# Editing a minibinder against bacterial ribonuclease HII

The starting design was a helical minibinder of 78 residues, modelled against strands and loops of bacterial ribonuclease HII, an enzyme that cuts RNA in RNA–DNA hybrids. All structures and binding outcomes here were predictions, with no measurements behind them.

Target sequence: MSRNGLGPVAGVDEAGRGACCGPISIAACILPDKPIQELAALTDSKKLSASTREKLMPLIKKHALAWSVIVISAQDIDRFGIQHANISGMRRAVAALGTQPGYVLTDAMKVPGFTVPYLPIIGGDASARCIAAASVLAKQTRDDIMTDMANDYPHYGLEIHKGYSTKIHMDAVRHHGASPEHRYSYANVAKAHQEWLHAADNDTTEGGA

Starting binder: DRRDRRDRRDRRDRERYAPILKDLKEDFLEKPPEMKERYLRVLRHFLSDPEKRGLLSEANQEALEDFLRWVEREIAAQ

Modelled complex:
Amino acid sequence: MSRNGLGPVAGVDEAGRGACCGPISIAACILPDKPIQELAALTDSKKLSASTREKLMPLIKKHALAWSVIVISAQDIDRFGIQHANISGMRRAVAALGTQPGYVLTDAMKVPGFTVPYLPIIGGDASARCIAAASVLAKQTRDDIMTDMANDYPHYGLEIHKGYSTKIHMDAVRHHGASPEHRYSYANVAKAHQEWLHAADNDTTEGGA
Amino acid sequence: DRRDRRDRRDRRDRERYAPILKDLKEDFLEKPPEMKERYLRVLRHFLSDPEKRGLLSEANQEALEDFLRWVEREIAAQ
């Protein structure tokens, strides 16, 4: 609860903008003003282990005054663009909060169209607990999605690299083609998929009658 | 050494903040007067809290203080 009539502050952050497969995830979080012992590990979210994030996520949800996560698919990213998906996702995450914030902190990101003031903070996940909480929510939600996705698309290593463009991942795209969950608008995916199509066409066309 | 690393990081942060601050000012000018007043109140509140200021790099503090001064001038000129 705000003490000065400004309303509470929300942190906003995304996960997966740089991945070539799977969704982008955007989270917003409002934390109580007072420190919470169970969230003490939240001071530098970029250095958290996967195990620590798994433990923190339910604790954030327990103690947050409000939180939300928006997931935007690879297909929507291809259709509308990654920048649009990221910006609209941040607006939607804030709008989905059960309690509306008086202002928002972002991690060094311009977000036009918020209906409340926002302050972009460079290094915000190290500087603001609500940004760090949003970062954990976004990343852990996305990592869980990518792990489940590996069950449906087992040949790409999605459970390990979480959709990022490792050598193993791009080799798998060249060998199997891109899946429906890949971001075809990303240059590396488009190139690797075309190489797969070229190889498949040569095998079928040259051998076919 | 650590002082040299901190100085290099602060220079990088100032360079990153310049285009962000330009965009933030452009967005601010398009806001209705009530929203402009809310920005002023938020900036004053955030920058007056020693704990919040203490978590910011020197470059972040300078950028937000510059934005606050600019906002104060813009509102006074209306």

The binder lay across a largely nonpolar stretch of the target, from Pro117 to Ile122. Its Tyr39, Tyr17 and Asn60 hydrogen-bonded to the target backbone at Tyr118, Pro120 and Ile122, respectively. On helix 1, binder Asp23 formed a salt bridge with target Lys110, while helix 2 reached target Leu6 and Tyr103.

Each trial edited the best design so far, called the baseline, and was compared with it. Edited residues always belonged to the binder.

## The contact faces of helices 1 and 2

Trial 1 changed leucine 24 to methionine and arginine 41 to leucine. Leu24, on helix 1, had rested against target Tyr118 and Pro120, and Arg41, on helix 2, against target Leu6. Predicted binding was about the same, and the baseline stayed. Met24 kept both partners, suggesting that another nonpolar side chain of similar size could serve there, while Leu41 only grazed Leu6.

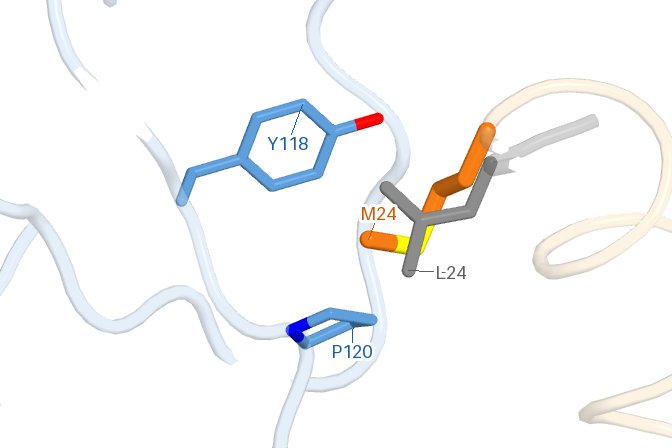
Leucine 24 to methionine beside target Tyr118 and Pro120, with the old side chain gray, the new one orange and the target's residues blue. Each close-up shows one of several predicted models, with close polar atoms joined by dashes; the text counts only contacts that most of the models share.

Trial 2 changed isoleucine 20 to valine and histidine 45 to isoleucine. Ile20, on helix 1, had touched target Ala108 and Pro120; His45, on helix 2, had hydrogen-bonded to target Asn4 and touched Leu6 and Tyr103. The pair was predicted to be neutral and was not kept. Val20 traded target Ala108 for Met109, and Ile45 lost the hydrogen bond and Tyr103. New contacts between helix 1 and target Val111 may have compensated.

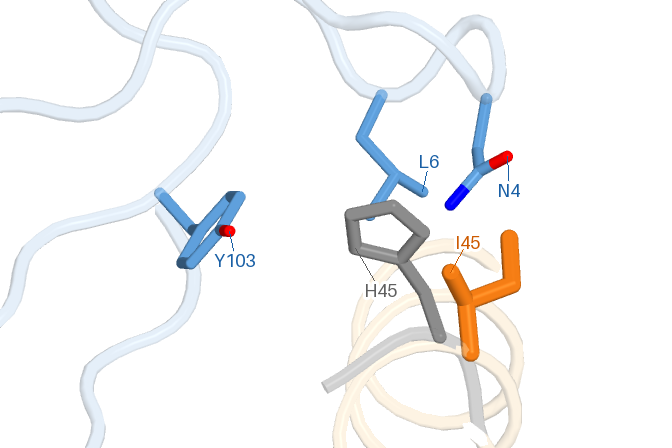
Histidine 45 to isoleucine, with target Asn4, Leu6 and Tyr103.

Trial 3 changed aspartate 27 to glutamate and arginine 41 to lysine. Asp27, on helix 1, had scarcely reached target Lys110 and Tyr118, while Arg41 had leaned on target Leu6. Predicted binding was stronger, and both edits entered the baseline. Glu27 hydrogen-bonded to Tyr118, whereas Lys41 made little contact with Leu6. Glutamate's extra methylene probably brought its carboxylate within reach, although neither edit was tested alone.

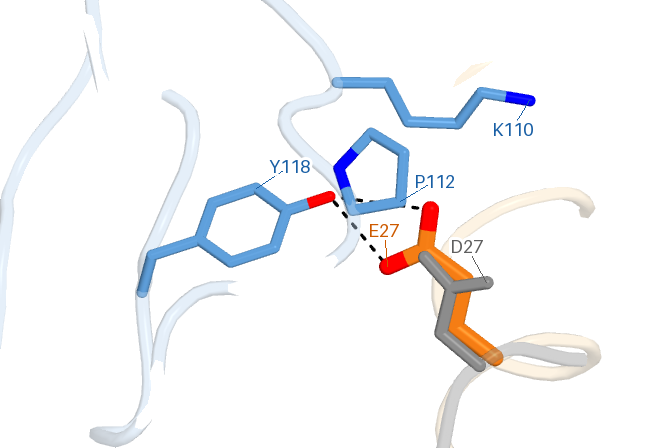
Aspartate 27 to glutamate, with target Lys110, Pro112 and Tyr118.

Trial 4 changed lysine 41 to proline and phenylalanine 46 to tyrosine, both on helix 2. Lys41 had skimmed target Leu6, and Phe46 had sat among target Tyr103, Leu105, Leu119 and Ile121. By the model, the variant was about as likely to bind, so the baseline stood. Pro41 met Leu6 more closely, while Tyr46 retained only Leu105 and Leu119. Gains and losses may have balanced, though proline generally strains a helix.

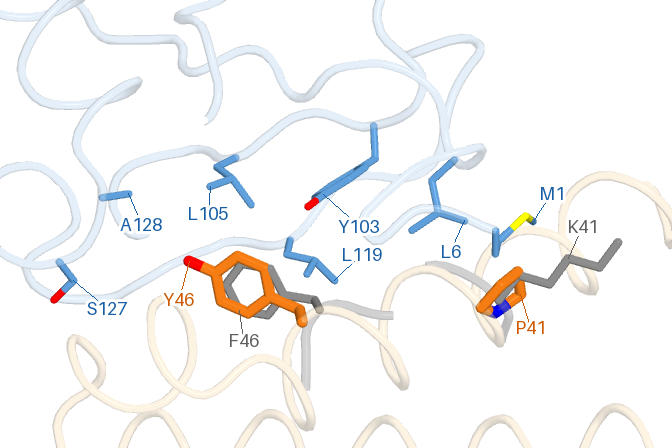
Phenylalanine 46 to tyrosine and lysine 41 to proline, near target Leu6, Tyr103, Leu105 and Leu119.

## Along the target's Tyr118 strand

Trial 5 changed leucine 24 to valine and asparagine 60 to leucine. Leu24 had spanned target Tyr118 and Pro120, and Asn60, on helix 4, had hydrogen-bonded to the backbone of target Ile122. The variant was expected to be a much weaker binder and was discarded. Val24 no longer reached Pro120, and Leu60 hardly met Ile122. Valine is shorter than leucine, and leucine's side chain cannot hydrogen-bond, so either edit could have contributed.

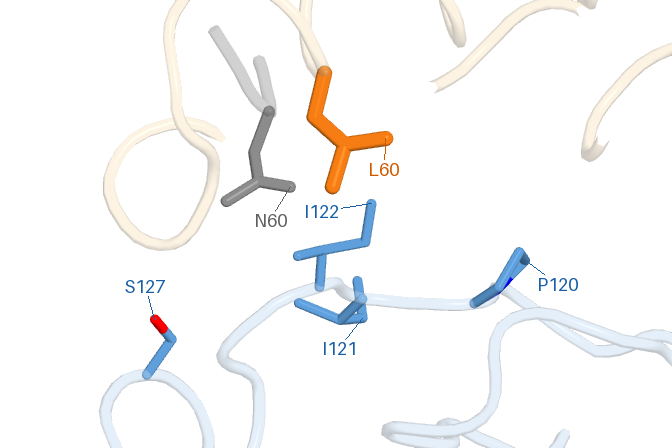
Asparagine 60 to leucine, with target Pro120, Ile121, Ile122 and Ser127.

Trial 6 changed isoleucine 20 to valine and histidine 45 to phenylalanine. In this baseline, Ile20 had touched target Ala108, Pro120 and Ile122, and His45 target Leu6 and Tyr103. The edits were expected to hurt and were dropped. Val20 gained target Met109 but lost Ala108 and Ile122, while Phe45 exchanged Tyr103 for target Asn4. Because Val20 had been part of a neutral pair in trial 2, its effect may have depended on the accompanying residues.

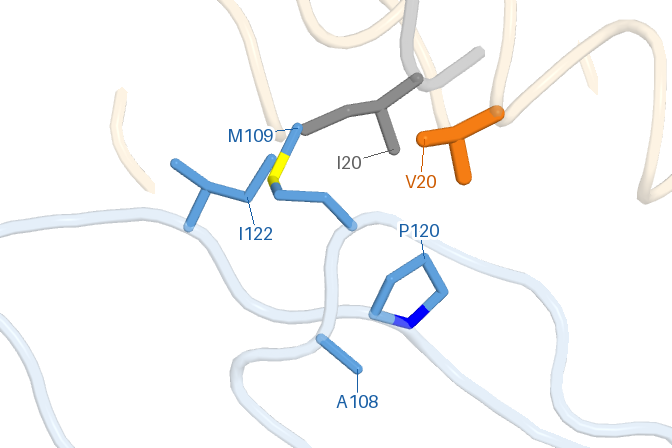
Isoleucine 20 to valine, with target Ala108, Met109, Pro120 and Ile122.

Trial 7 changed glutamate 27 to lysine and tyrosine 39 to leucine. Glu27 had hydrogen-bonded to target Tyr118; Tyr39, on helix 2, had bonded to that residue's backbone and lain against target Pro117. The model made this variant far less likely to bind, and it was set aside. It could not be placed reliably on the target, so its contacts were unknown. Replacing both hydrogen-bonding partners of Tyr118 at once was a plausible cause.

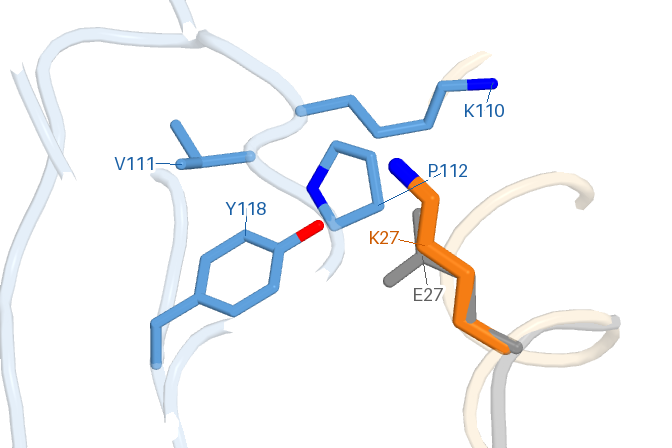
Glutamate 27 to lysine, overlaid on the baseline's pose, with target Lys110, Val111, Pro112 and Tyr118.

Trial 8 changed leucine 24 to methionine and leucine 43 to glutamate. Leu24 had contacted target Tyr118 and Pro120, and Leu43, on helix 2, target Leu119. The combination was predicted to be strongly deleterious, and the baseline remained. Again, no dependable arrangement of the complex emerged. Met24 had been tolerated in trial 1, so suspicion fell on Glu43, whose charge would be costly to bury beside a leucine.

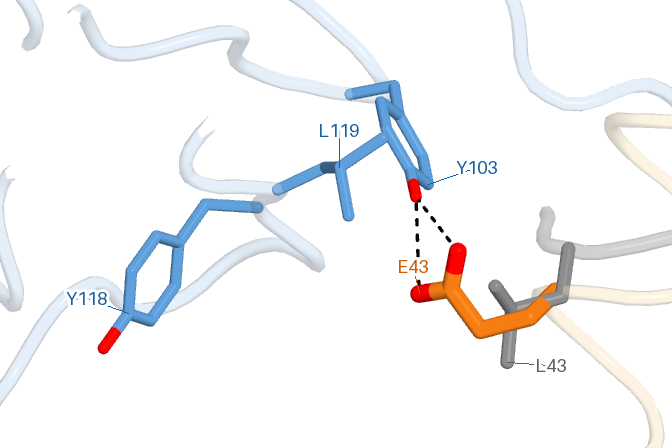
Leucine 43 to glutamate, with target Tyr103, Tyr118 and Leu119.

## Around the target's Leu6, Tyr103 and Pro117

Trial 9 changed arginine 38 to glutamate and lysine 41 to glutamine. On helix 2, Arg38 had rested against target Pro117, and Lys41 had brushed target Leu6. Predicted binding was weaker, and neither edit was kept. The new residues made much the same contacts, but binder Met35 lost target Val116 and Pro117, and binder Leu56 lost target Ile121. The more negative helix may have settled differently, though the local contacts did not show why.

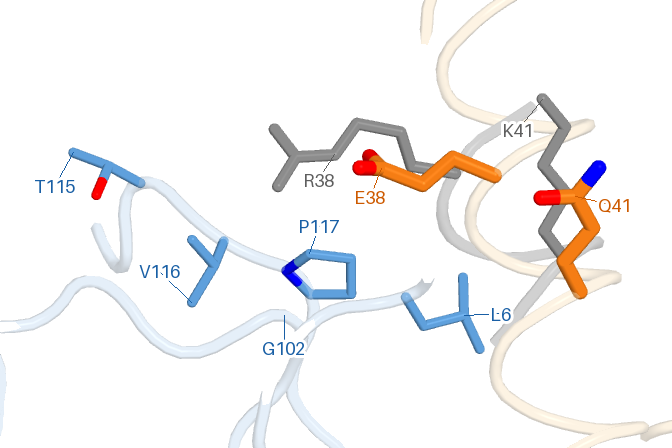
Arginine 38 to glutamate and lysine 41 to glutamine, near target Leu6, Val116 and Pro117.

Trial 10 changed valine 42 to tyrosine and asparagine 60 to serine. Val42, on helix 2, had nestled among target Tyr103, Pro117 and Leu119, and Asn60 had bonded to the backbone of target Ile122. These edits were expected to hurt greatly and were discarded. Tyr42 lost Leu119, reached target Gly102 and hydrogen-bonded to the Leu6 backbone. Ser60 lost the bond to Ile122, and binder Tyr17 lost its bond to target Pro120. The bulky ring may have displaced the binder, and serine was probably too short to replace asparagine.

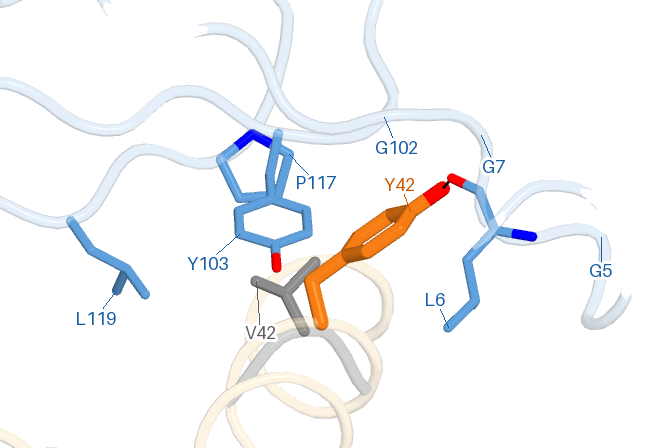
Valine 42 to tyrosine, near target Leu6, Gly102, Tyr103, Pro117 and Leu119.

Trial 11 changed isoleucine 20 to leucine and phenylalanine 46 to valine. Ile20 had met target Ala108, Pro120 and Ile122, and Phe46 target Tyr103, Leu105, Leu119 and Ile121. The result was expected to be a stronger binder and became the baseline. Yet Leu20 kept only Ala108 and Pro120, Val46 kept only Tyr103, and binder Tyr17 lost its bond to Pro120. The contacts did not explain the gain; leucine's greater preference for helices was one possibility.

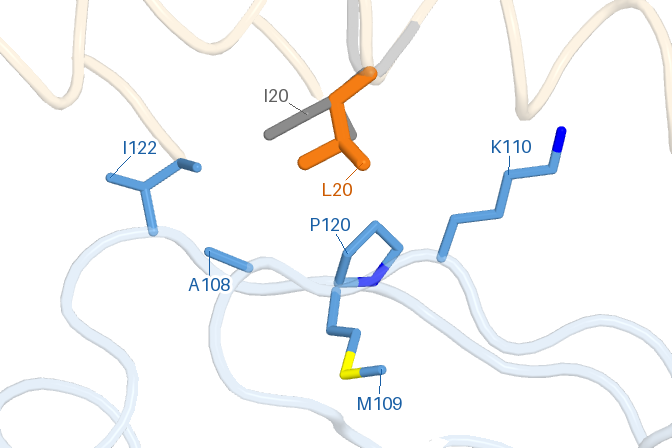
Isoleucine 20 to leucine, with target Ala108, Met109, Lys110, Pro120 and Ile122.

Trial 12 changed lysine 41 to arginine and histidine 45 to phenylalanine. Lys41 had lain at the fringe of target Leu6, while His45 had contacted Leu6 and target Tyr103. Predicted binding hardly moved, and the baseline was retained. Arg41 settled against Leu6, Phe45 again swapped Tyr103 for target Asn4, and binder Tyr17 regained its bond to target Pro120. This edge of the interface seemed to accept several kinds of side chain.

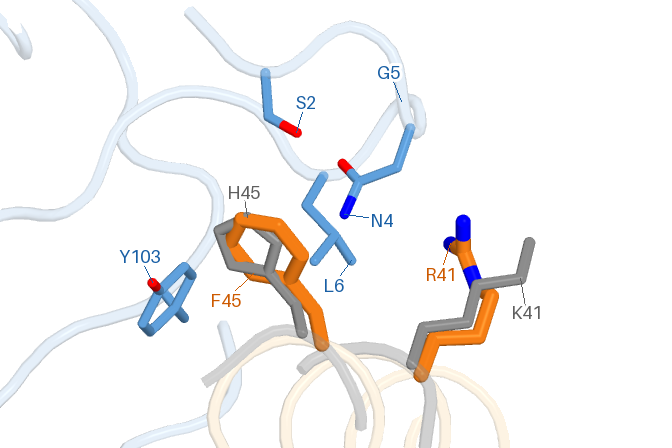
Histidine 45 to phenylalanine and lysine 41 to arginine, near target Asn4, Leu6 and Tyr103.

## The central strand and its flanks

Trial 13 changed tyrosine 39 to phenylalanine and phenylalanine 67 to arginine. Tyr39 had touched target Pro117 and bonded to the Tyr118 backbone; Phe67, on helix 4, had only skirted target Leu119. The pair was predicted to be deleterious and was dropped. Phe39 touched Pro117 and Tyr118 but lacked the hydroxyl needed for the bond. That loss probably mattered, although Arg67 also brought a charge to the margin of the nonpolar strand, and binder Asp23 lost its salt bridge to target Lys110.

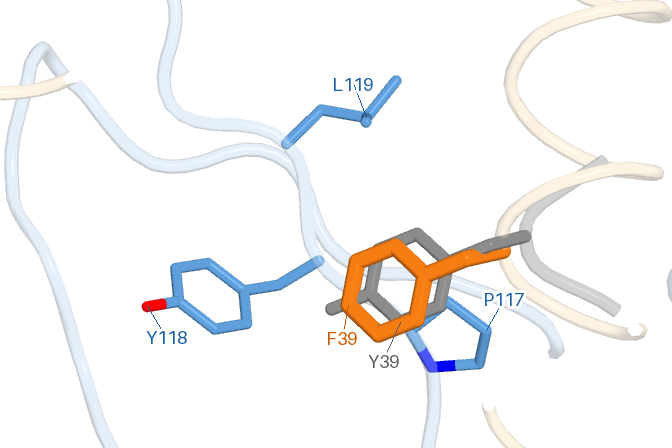
Tyrosine 39 to phenylalanine, with target Pro117, Tyr118 and Leu119.

Trial 14 changed arginine 38 to tyrosine and leucine 55 to valine. Arg38 had contacted target Pro117, and Leu55, on helix 3, had just grazed target Ser127. By the model, the variant was less likely to bind, so the baseline stayed. Tyr38 hydrogen-bonded to the backbone of target Leu6 and Gly102, and Val55 made a backbone hydrogen bond with Ser127. Meanwhile, binder Glu27 lost target Lys110, and binder Met35 lost target Val116. Hydrogen bonds at an interface replace bonds to water, so the new ones may have offered little net gain.

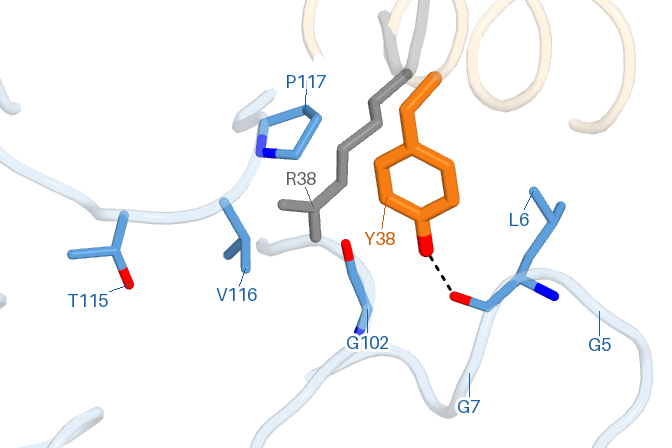
Arginine 38 to tyrosine, near target Leu6, Gly102, Val116 and Pro117.

Trial 15 changed proline 19 to glutamate and valine 46 to phenylalanine. Pro19, on helix 1, had made no lasting contact with the target, and Val46 had touched target Tyr103. The edits were predicted to be beneficial, and both were carried forward. Phe46 reached target Leu119 and Ile121, while Glu19 still had no consistent partner. Binder Tyr17 recovered its bond to target Pro120, although binder Leu24 lost Pro120 and binder Leu43 lost Leu119. The ring may have covered the strand better, and removing proline may have steadied helix 1; the trial could not separate these effects.

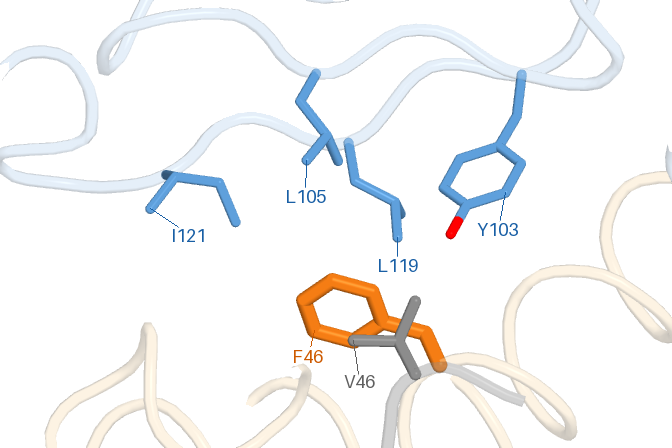
Valine 46 to phenylalanine, with target Tyr103, Leu105, Leu119 and Ile121.

Trial 16 changed methionine 35 to valine and tyrosine 39 to leucine. Met35, on helix 2, had stretched along target Thr115, Val116 and Pro117, while Tyr39 had touched Pro117 and bonded to the backbone of target Tyr118. Predicted binding weakened, and the baseline held. Val35 lost regular contact with the target, and Leu39 kept Pro117 without the hydrogen bond. Both the shorter reach and the missing hydroxyl were likely contributors.

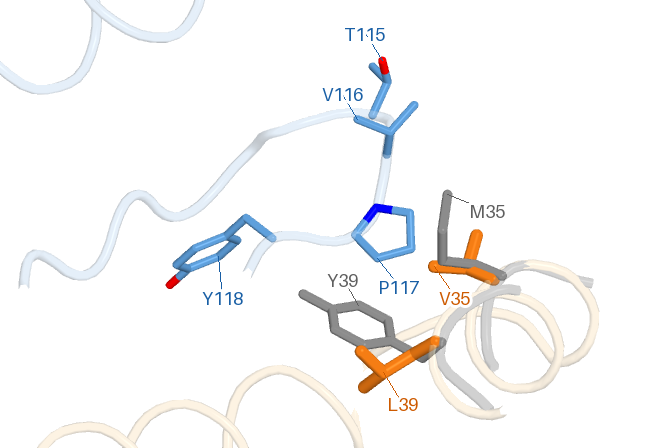
Tyrosine 39 to leucine and methionine 35 to valine, with target Thr115, Val116, Pro117 and Tyr118.

Trial 17 changed leucine 20 to isoleucine and methionine 35 to glutamine. Leu20 had contacted target Ala108, Met109, Lys110 and Pro120, and Met35 the target loop from Thr115 to Pro117. The variant was expected to be a weaker binder and was not kept. Ile20 retained only Ala108 and Pro120, and Gln35 found no stable partner. Glutamine is about as long as methionine, which suggested that contact with this loop needed nonpolar character as well as reach.

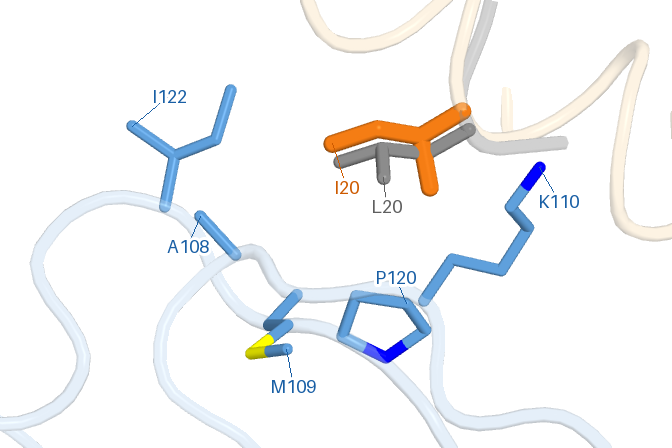
Leucine 20 to isoleucine, with target Ala108, Met109, Lys110, Pro120 and Ile122.

## The whole interface

The best design was the baseline from trial 15, whose predicted binding was far stronger than that of the start and whose interface was modelled with confidence. It carried proline 19 to glutamate, isoleucine 20 to leucine, aspartate 27 to glutamate and arginine 41 to lysine. Position 46 had returned to phenylalanine.

Final binder: DRRDRRDRRDRRDRERYAELLKDLKEEFLEKPPEMKERYLKVLRHFLSDPEKRGLLSEANQEALEDFLRWVEREIAAQ

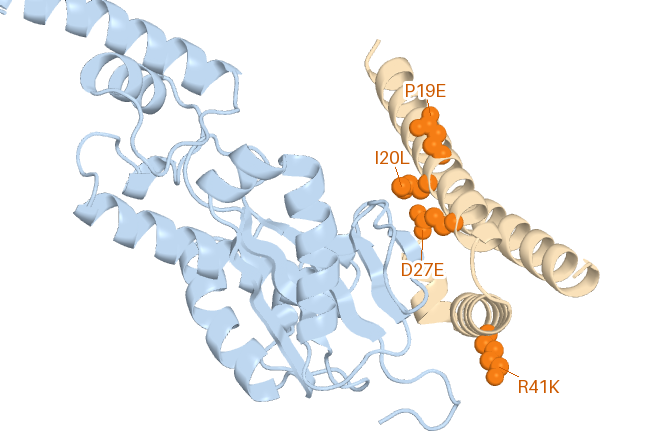
The final complex, with the target pale blue, the binder pale orange and the side chains that differ from the start as orange spheres.

Because edits came in pairs, preferences at single positions remained inferences. The predictions favored nonpolar cover over the target's central strand and neighboring loops: leucine at binder position 20, leucine or methionine at 24, a long methionine at 35, a compact valine at 42 and leucine at 43. Phenylalanine at 46 reached the strand, though that position also tolerated other residues.

Among polar groups, they favored binder Glu27 and the hydroxyl of Tyr39, both directed at target Tyr118, and keeping asparagine at 60. The best design also retained the bond from binder Tyr17 to target Pro120 and the salt bridge from binder Asp23 to target Lys110. Binder positions 41 and 45 seemed more permissive.

The predictions favored avoiding a charge at binder position 43, a bulky ring at 42, a short or polar residue at 35, glutamate or tyrosine at 38, and the loss of Tyr39 or Asn60. Extra hydrogen bonds at the rim were not enough in themselves to strengthen predicted binding.